The binder covers a mostly helical, arginine-bearing surface, edged by strands and a loop, on an ArsR family transcriptional regulator from Verrucomicrobium sp. GAS474.

Target sequence: MPDLASFARQHKALGDPSRLRIIRLLKEQSLCVCEIESALELPQYAISRHLGILRQAGLVEGWREGTWMHYRLAEKLPKAWLKALDALCEVWDADKQLQKDRKRVKTRCS

Starting minibinder, 79 residues: GMSKEEAMKELMKILAPYMKEYAALGIDADEATDLALKNNKKAQKYFMIIAAAEEKEYEPNYAKIFEEKIEGAYQKALQ

The predicted pose of the binder on its target:
């Protein structure tokens, strides 16, 4: 059962531009950690920390697939949350850094 | 090699003075942690030992433990 404390923790986790950028990319598709690093052009330690924070808040899920960690938006997120995210992304998508992130997501890690 | 427990101990030793400095400047705990890691490559290496060990075991509690410990260091610095 979602409660306001848990929603507040999720909103707190979203209070960082890098974490918003990660959420935007994962809204469209799951990505491995190196694809996220490449898209945001941030070092691995920073991406790992941000993903940990997002996971603790229940916003993303990680799993190992072969040699790579992969991430997606948590499957348990309520529909209303996802619709709110859709609306926010219409505003965020004007951001030039986020536009560059999304362009770079087509780069694959080897 | 260094265990994740040893890496956590060394990481906290390095980061605690940064947290004290940044708390005195009014920087919040989340940003302070970001800045502290950004400014110390040895801390970055120790953090990655923790992250790699956690990835192997897929134990979400260890990332939570780090965030709790660094928050504690920040709160102590505010006193």
């Amino acid at each position: 059962m979602p409660d306001l404390a848990s929603f507040a923790r999720q909103h707190k986790a979203l209070g960082d531009p890098s974490r918003l950028r990660i959420i935007r990319l994962l809204k469209e598709q799951s990505l491995c950690v190196c694809e996220i690093e490449s898209a945001l052009e941030l070092p691995q330690y920073a991406i790992s920390r941000h993903l940990g924070i997002l996971r603790q808040a229940g916003l993303v899920e990680g799993w190992r697939e072969g040699t790579w960690m992969h991430y997606r938006l948590a499957e348990k997120l309520p529909k209303a949350w996802l619709k709110a995210l859709d609306a926010l992304c219409e505003v965020w998508d004007a951001d030039k850094q986020l536009q560059k992130d999304r362009k770079r997501v087509k780069t694959r890690c080897s | 090699g260094m265990s994740k427990e040893e890496a956590m101990k060394e990481l906290m030793k390095i980061l605690a003075p940064y947290m004290k400095e940044y708390a005195a400047l009014g920087i919040d705990a989340d940003e302070a942690t970001d800045l502290a890691l950004k400014n110390n490559k040895k801390a970055q290496k120790y953090f990655m030992i923790i992250a790699a060990a956690e990835e192997k075991e897929y134990e979400p509690n260890y990332a939570k433990i780090f965030e709790e410990k660094i928050e504690g260091a920040y709160q102590k610095a505010l006193q």

All structures and outcomes here are computed, with each verdict drawn from a predicted interface and none from an experiment.

## Mutant 1

What does M48E/E67D do to the starting design?

Predicted binding is far weaker. Binder M48 in helix 3 originally rests against target Q44 and Y45, while E67 in helix 4 pairs with target R49. The mutant cannot be placed reliably; a charge on the packing surface or a shortened acid could be responsible.

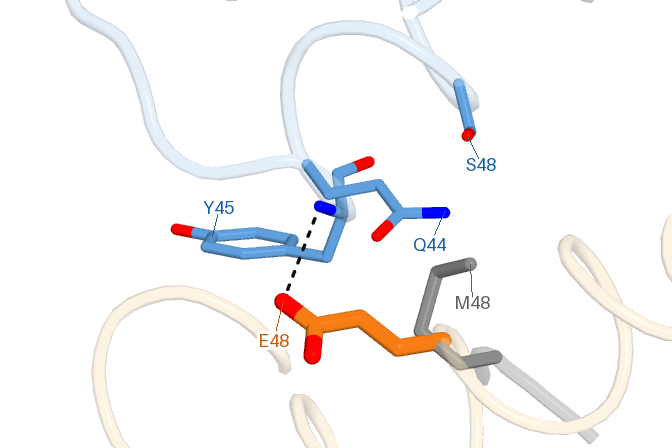
M48E beside target Q44, Y45 and S48, with the old side chain gray, the new one orange and the target blue. In every panel, a dashed line is a polar contact in that particular model; the description keeps to bonds found in a majority of the models.

## Mutant 2

How does D34G/E55D fare?

It is predicted to be very damaging, and its pose is uncertain. In the starting binder, D34 and E55 form salt bridges with target R49 and R64, respectively. Glycine removes a charge and may loosen helix 2, while aspartate shortens the loop's reach.

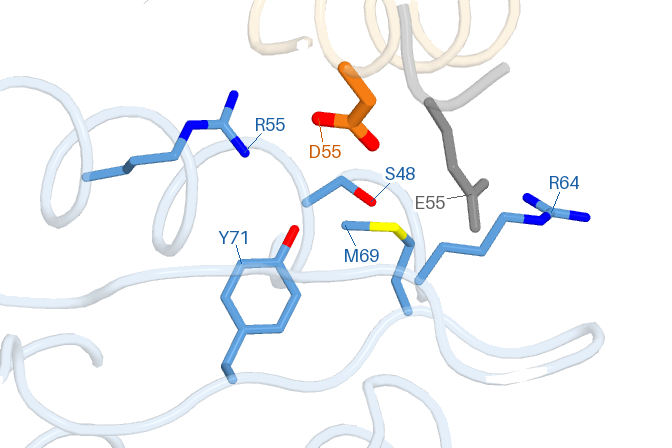
E55D laid onto the earlier pose, near target R55, R64 and M69.

## Mutant 3

What follows from the loop replacement P60Q?

Predicted binding is weaker. Proline grazes target R55, and glutamine grazes both R55 and Q56. These faint contacts explain little, though proline's rigidity may help shape the loop.

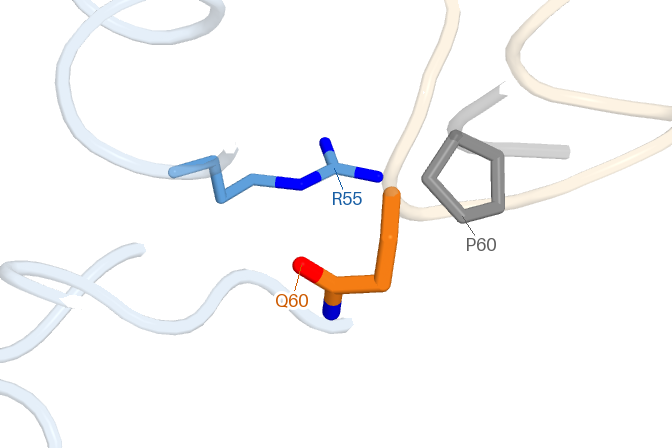
P60Q next to target R55.

## Mutant 4

Does E55W/K64H change the outlook?

The pair is predicted to impair binding severely, leaving no dependable pose. Bulky tryptophan cannot reproduce the salt bridge from binder E55 to target R64, and histidine may fit target Q56 differently from lysine. Their effects cannot be separated.

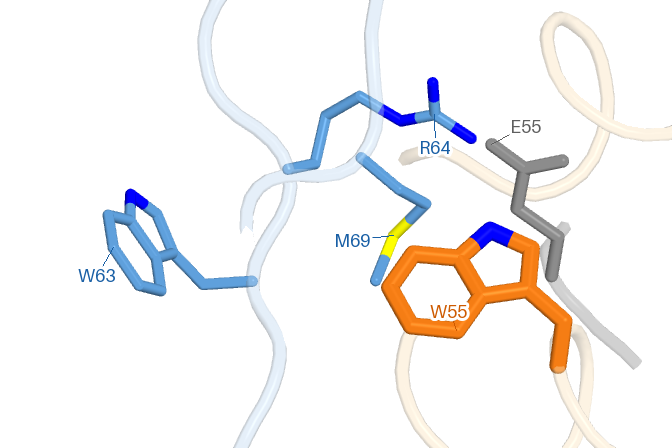
E55W among target W63, R64 and M69.

## Mutant 5

What is the effect of A73R in helix 4?

It is predicted to be very harmful. The alanine has no lasting contact with the target, and the mutant has no clear placement, so contacts do not explain the loss.

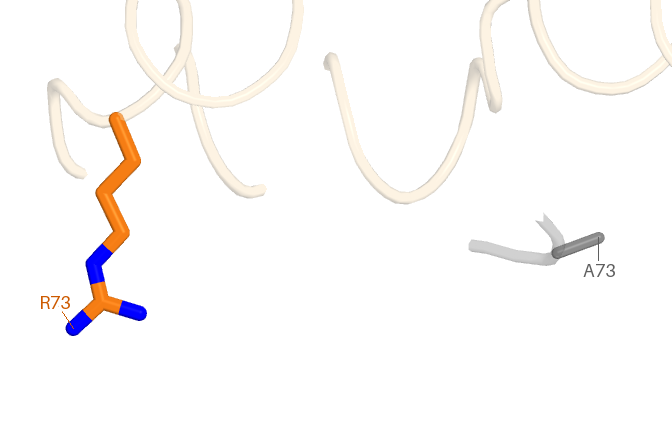
A73R laid onto the earlier pose, with no target residue close enough to draw.

## Mutant 6

How does Q44M/K64R/E67Q compare with the running best?

Predicted binding is weaker, and the pose is unresolved. Beforehand, binder Q44 leans on target Y45, binder K64 on target Q56, and binder E67 pairs with target R49. Neutralizing that acid is one plausible cost among the three replacements.

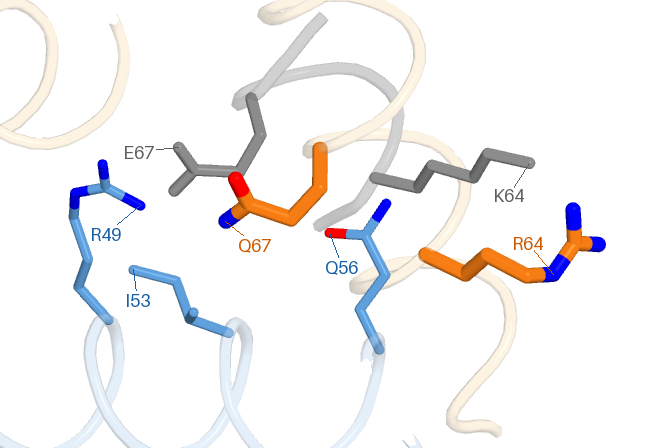
E67Q and K64R with target R49, I53 and Q56.

## Mutant 7

What happens when K64E reverses a charge in helix 4?

Predicted binding is stronger, and this becomes the running best. Glutamate lies against target Q56 as lysine did. Binder M48 gains contact with target S48, while binder E55 loses its packing against target M69. An acid may better suit this arginine-bearing surface, although no new salt bridge appears.

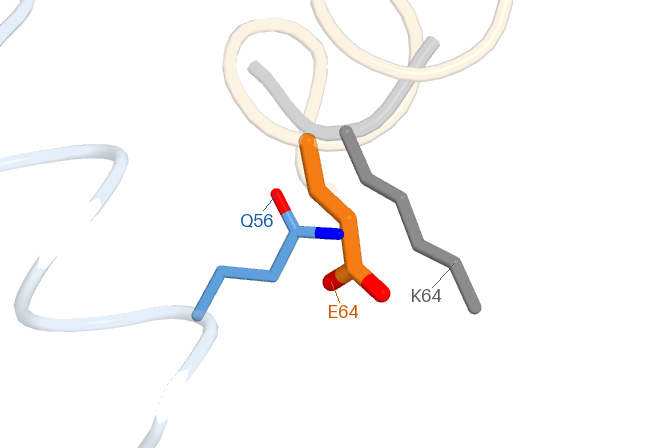
K64E beside target Q56.

## Mutant 8

What does L35K/F47Y do on top of K64E?

It is predicted to improve binding, and both replacements are kept. Binder position 35 in helix 2 makes no steady target contact with either side chain. In helix 3, tyrosine meets target S48 and R49 just as phenylalanine did. Its hydroxyl may suit these polar neighbors, but this pair alone cannot assign the credit.

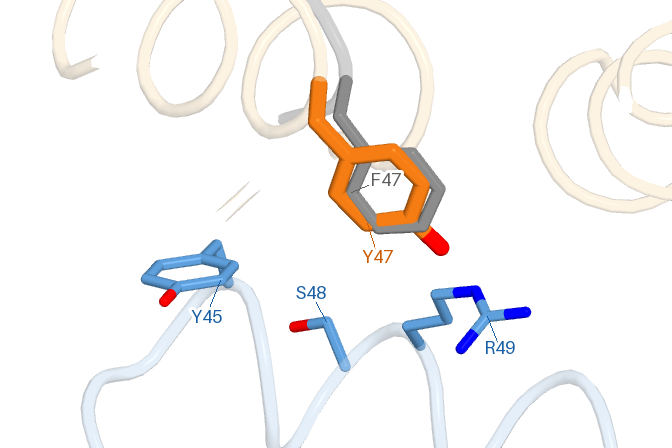
F47Y with target Y45, S48 and R49.

## Mutant 9

How does the interface respond to L37Q in helix 2?

Predicted binding is much weaker. Both side chains touch target Y45, but polar glutamine probably covers the aromatic ring less favorably than leucine. A salt bridge gained between binder E55 and target R64 does not compensate.

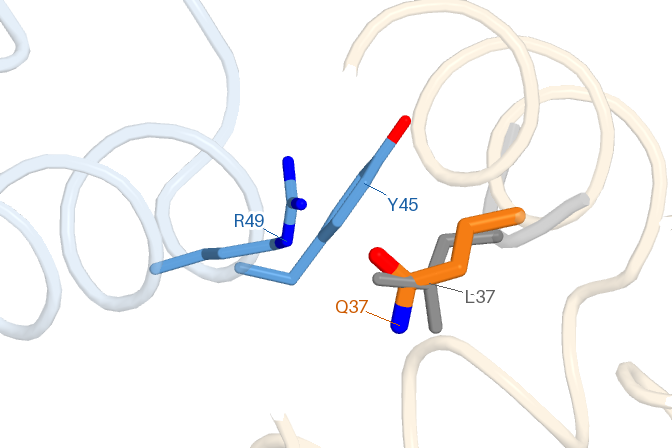
L37Q near target Y45 and R49.

## Mutant 10

What comes of A53G/K56D in the loop?

The pair is predicted to be harmless but brings no clear gain, so the running best stands. Glycine gives up alanine's faint touch on target R64, and binder position 56 still has no steady partner. Binder E55 regains contact with target M69.

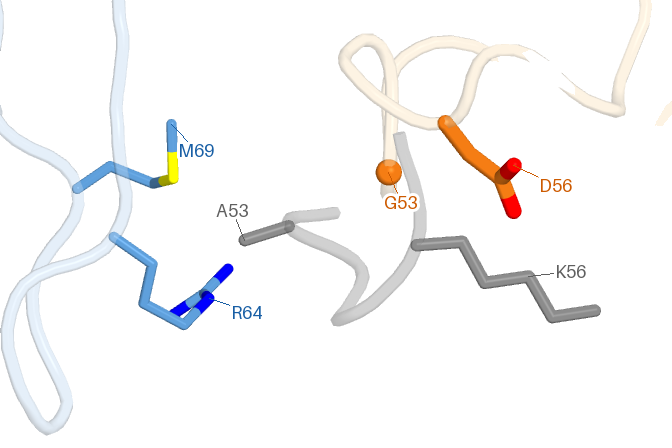
A53G and K56D with target R64 and M69.

## Mutant 11

Does L25K in helix 1 make a difference?

Predicted binding is about the same, and the replacement is not kept. Neither side chain engages the target consistently, which fits the outcome.

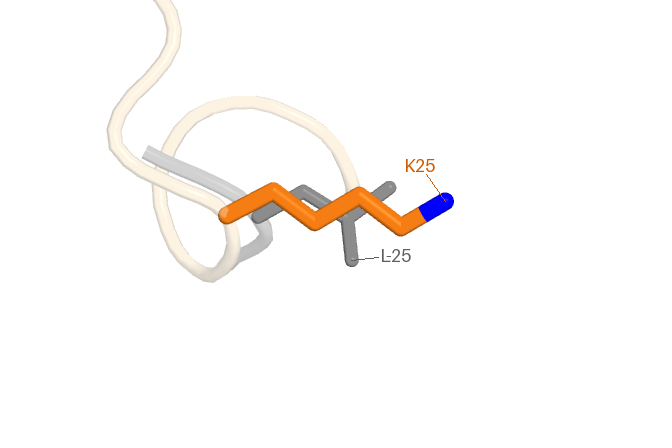
L25K, with no target residue near enough to show.

## Mutant 12

Where does L37Y/Y47Q/M48T leave the design?

Predicted binding is far weaker, with no trustworthy pose. In the running best, L37 covers target Y45, Y47 meets target S48 and R49, and M48 meets target Q44 and Y45. Enlarging the first, removing the second's ring and shortening the third probably disrupts this packing.

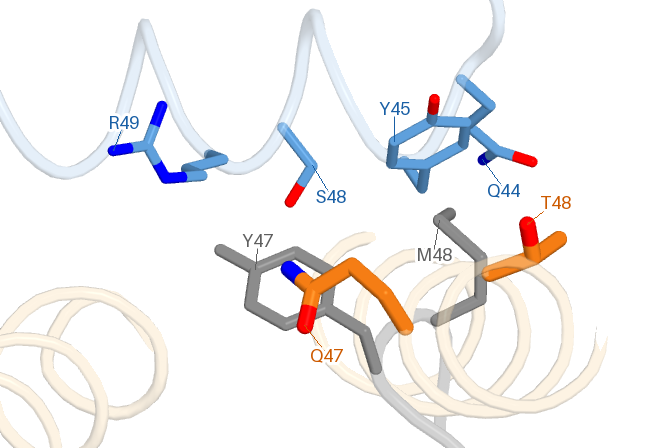
Y47Q and M48T with target Q44, Y45, S48 and R49.

## Mutant 13

What if Y47F restores the original ring?

The reversal is predicted to be harmful. Phenylalanine keeps contact with target S48 and R49 and adds Y45, but binder D34 loses its salt bridge to target R49, along with its proximity to like-charged target D16. Because binder K35 remains, this comparison isolates a predicted benefit of the tyrosine hydroxyl.

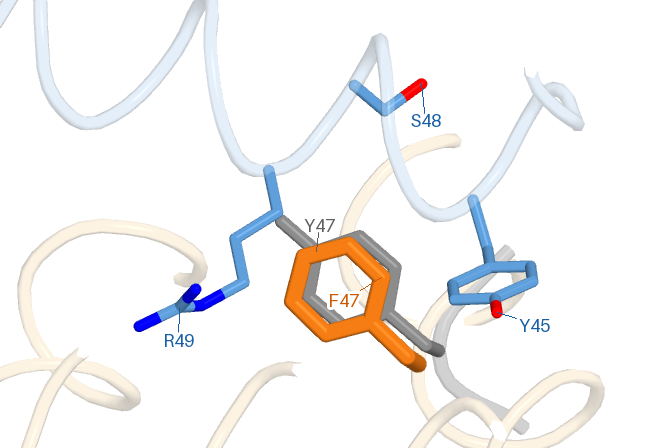
Y47F beside target Y45, S48 and R49.

## Mutant 14

How does E54Q/E68F turn out?

It is predicted to be highly damaging. Neither binder E54 in the loop nor E68 in helix 4 holds a steady target contact in the running best, and the mutant's placement is uncertain, so the cause stays open.

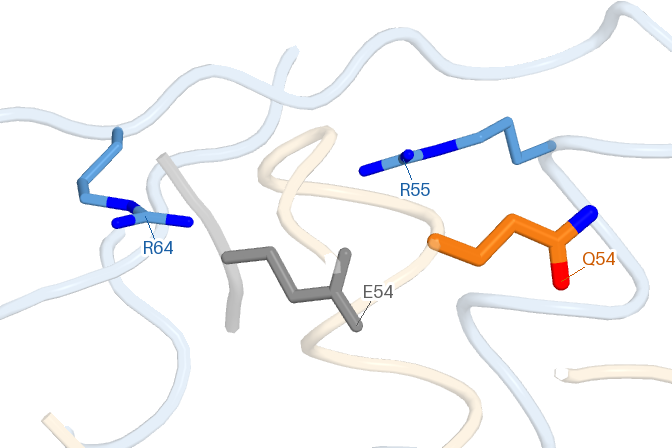
E54Q laid onto the earlier pose, near target R55 and R64.

## Mutant 15

What does the charge reversal D30K do in helix 2?

It is predicted to impair binding greatly. Aspartate bridges target R19 and R49, despite lying near target D16. Lysine instead has a backbone hydrogen bond to target R49 and touches I53. Losing the salt bridges and bringing positive charge toward the arginines likely outweighs those contacts.

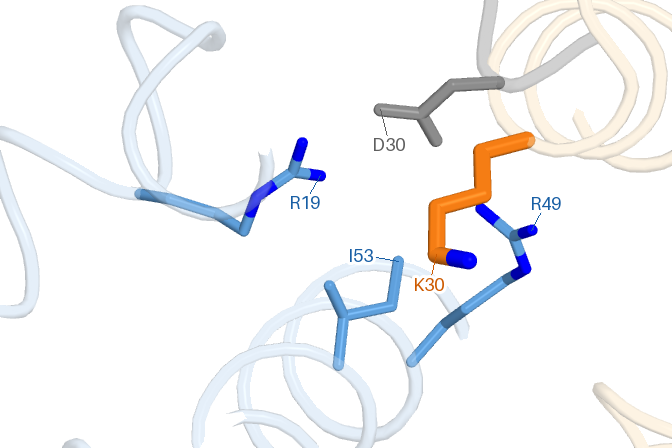
D30K among target R19, R49 and I53.

## Mutant 16

What is the result of Q44E/F66Y/E67N?

Predicted binding is much weaker, and no reliable pose emerges. Binder Q44 normally rests on target Y45, F66 brushes target R49, and E67 pairs with that arginine while touching target I53. Short, neutral asparagine cannot keep the salt bridge, though the other replacements may also contribute.

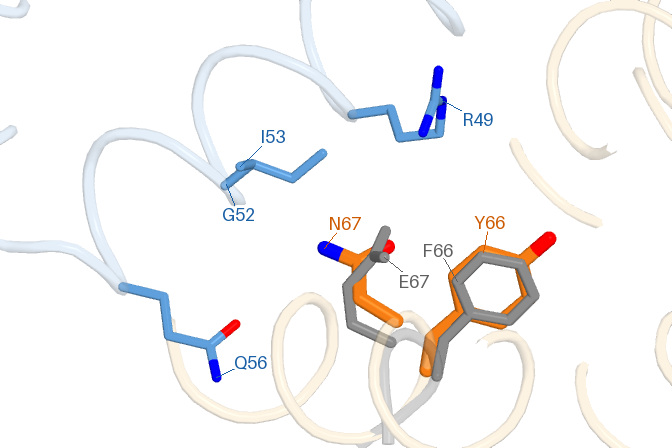
E67N and F66Y with target R49, G52, I53 and Q56.

## Mutant 17

How does the loop combination A53G/E54Q/K56D fare?

It is predicted to be advantageous, and all three replacements are kept. Where binder E54 had no steady partner, Q54 hydrogen-bonds to the side chain and backbone of target S48 and, through its own backbone, to target R55. Binder E55 gains packing against target G62 and M69 and a hydrogen bond to Y71. Binder G53 and D56 make no lasting contacts.

Comparison with mutant 10 points to E54Q, at least in this setting. Mutant 14 also carries it, so either E68F is costly there or glutamine needs the altered loop.

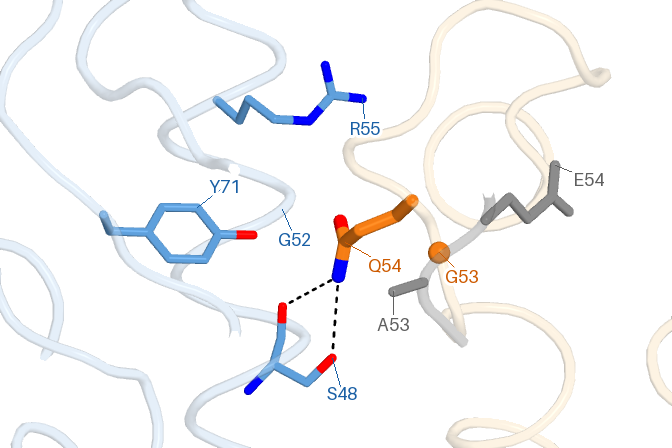
E54Q and A53G, with the old binder laid onto the new pose, near target S48, G52, R55 and Y71.

## What this target wants

The best design overall is mutant 17, carrying L35K/F47Y/A53G/E54Q/K56D/K64E. Its predicted binding is far stronger than the starting design's, and its interface is modelled with confidence.

Final sequence: GMSKEEAMKELMKILAPYMKEYAALGIDADEATDKALKNNKKAQKYYMIIAAGQEDEYEPNYAEIFEEKIEGAYQKALQ

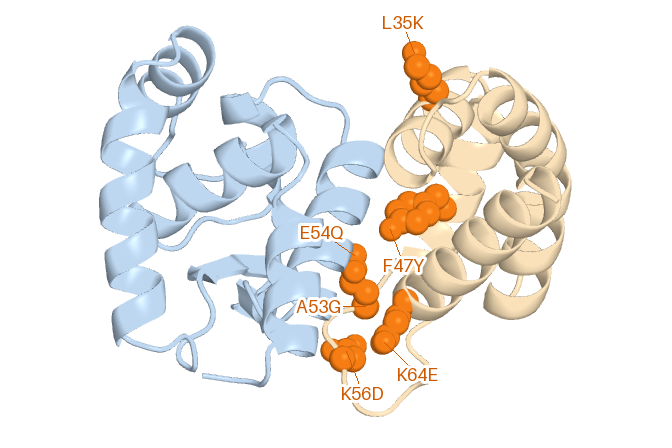
The final complex, with the target pale blue, the binder pale orange and side chains that differ from the start as orange spheres.

The predictions favor acids facing the target's arginines: binder D30 for target R19 and R49, and probably E67 for R49, although E67 is only ever replaced alongside other residues. Glutamate is also preferred to lysine at binder position 64, beside target Q56.

Around target Y45 and S48, they favor nonpolar leucine at binder position 37 and tyrosine over phenylalanine at 47, with binder Q44 and M48 completing the packing. In the loop, they favor Q54, accompanied by G53 and D56, for hydrogen bonds to target S48 and R55, while binder E55 reaches target M69 and Y71.

The predictions argue against lysine at binder position 30, glutamine at 37, and combinations that shorten or remove the salt-bridging acids. Positions with little target contact also need care, since P60Q and A73R both weaken predicted binding.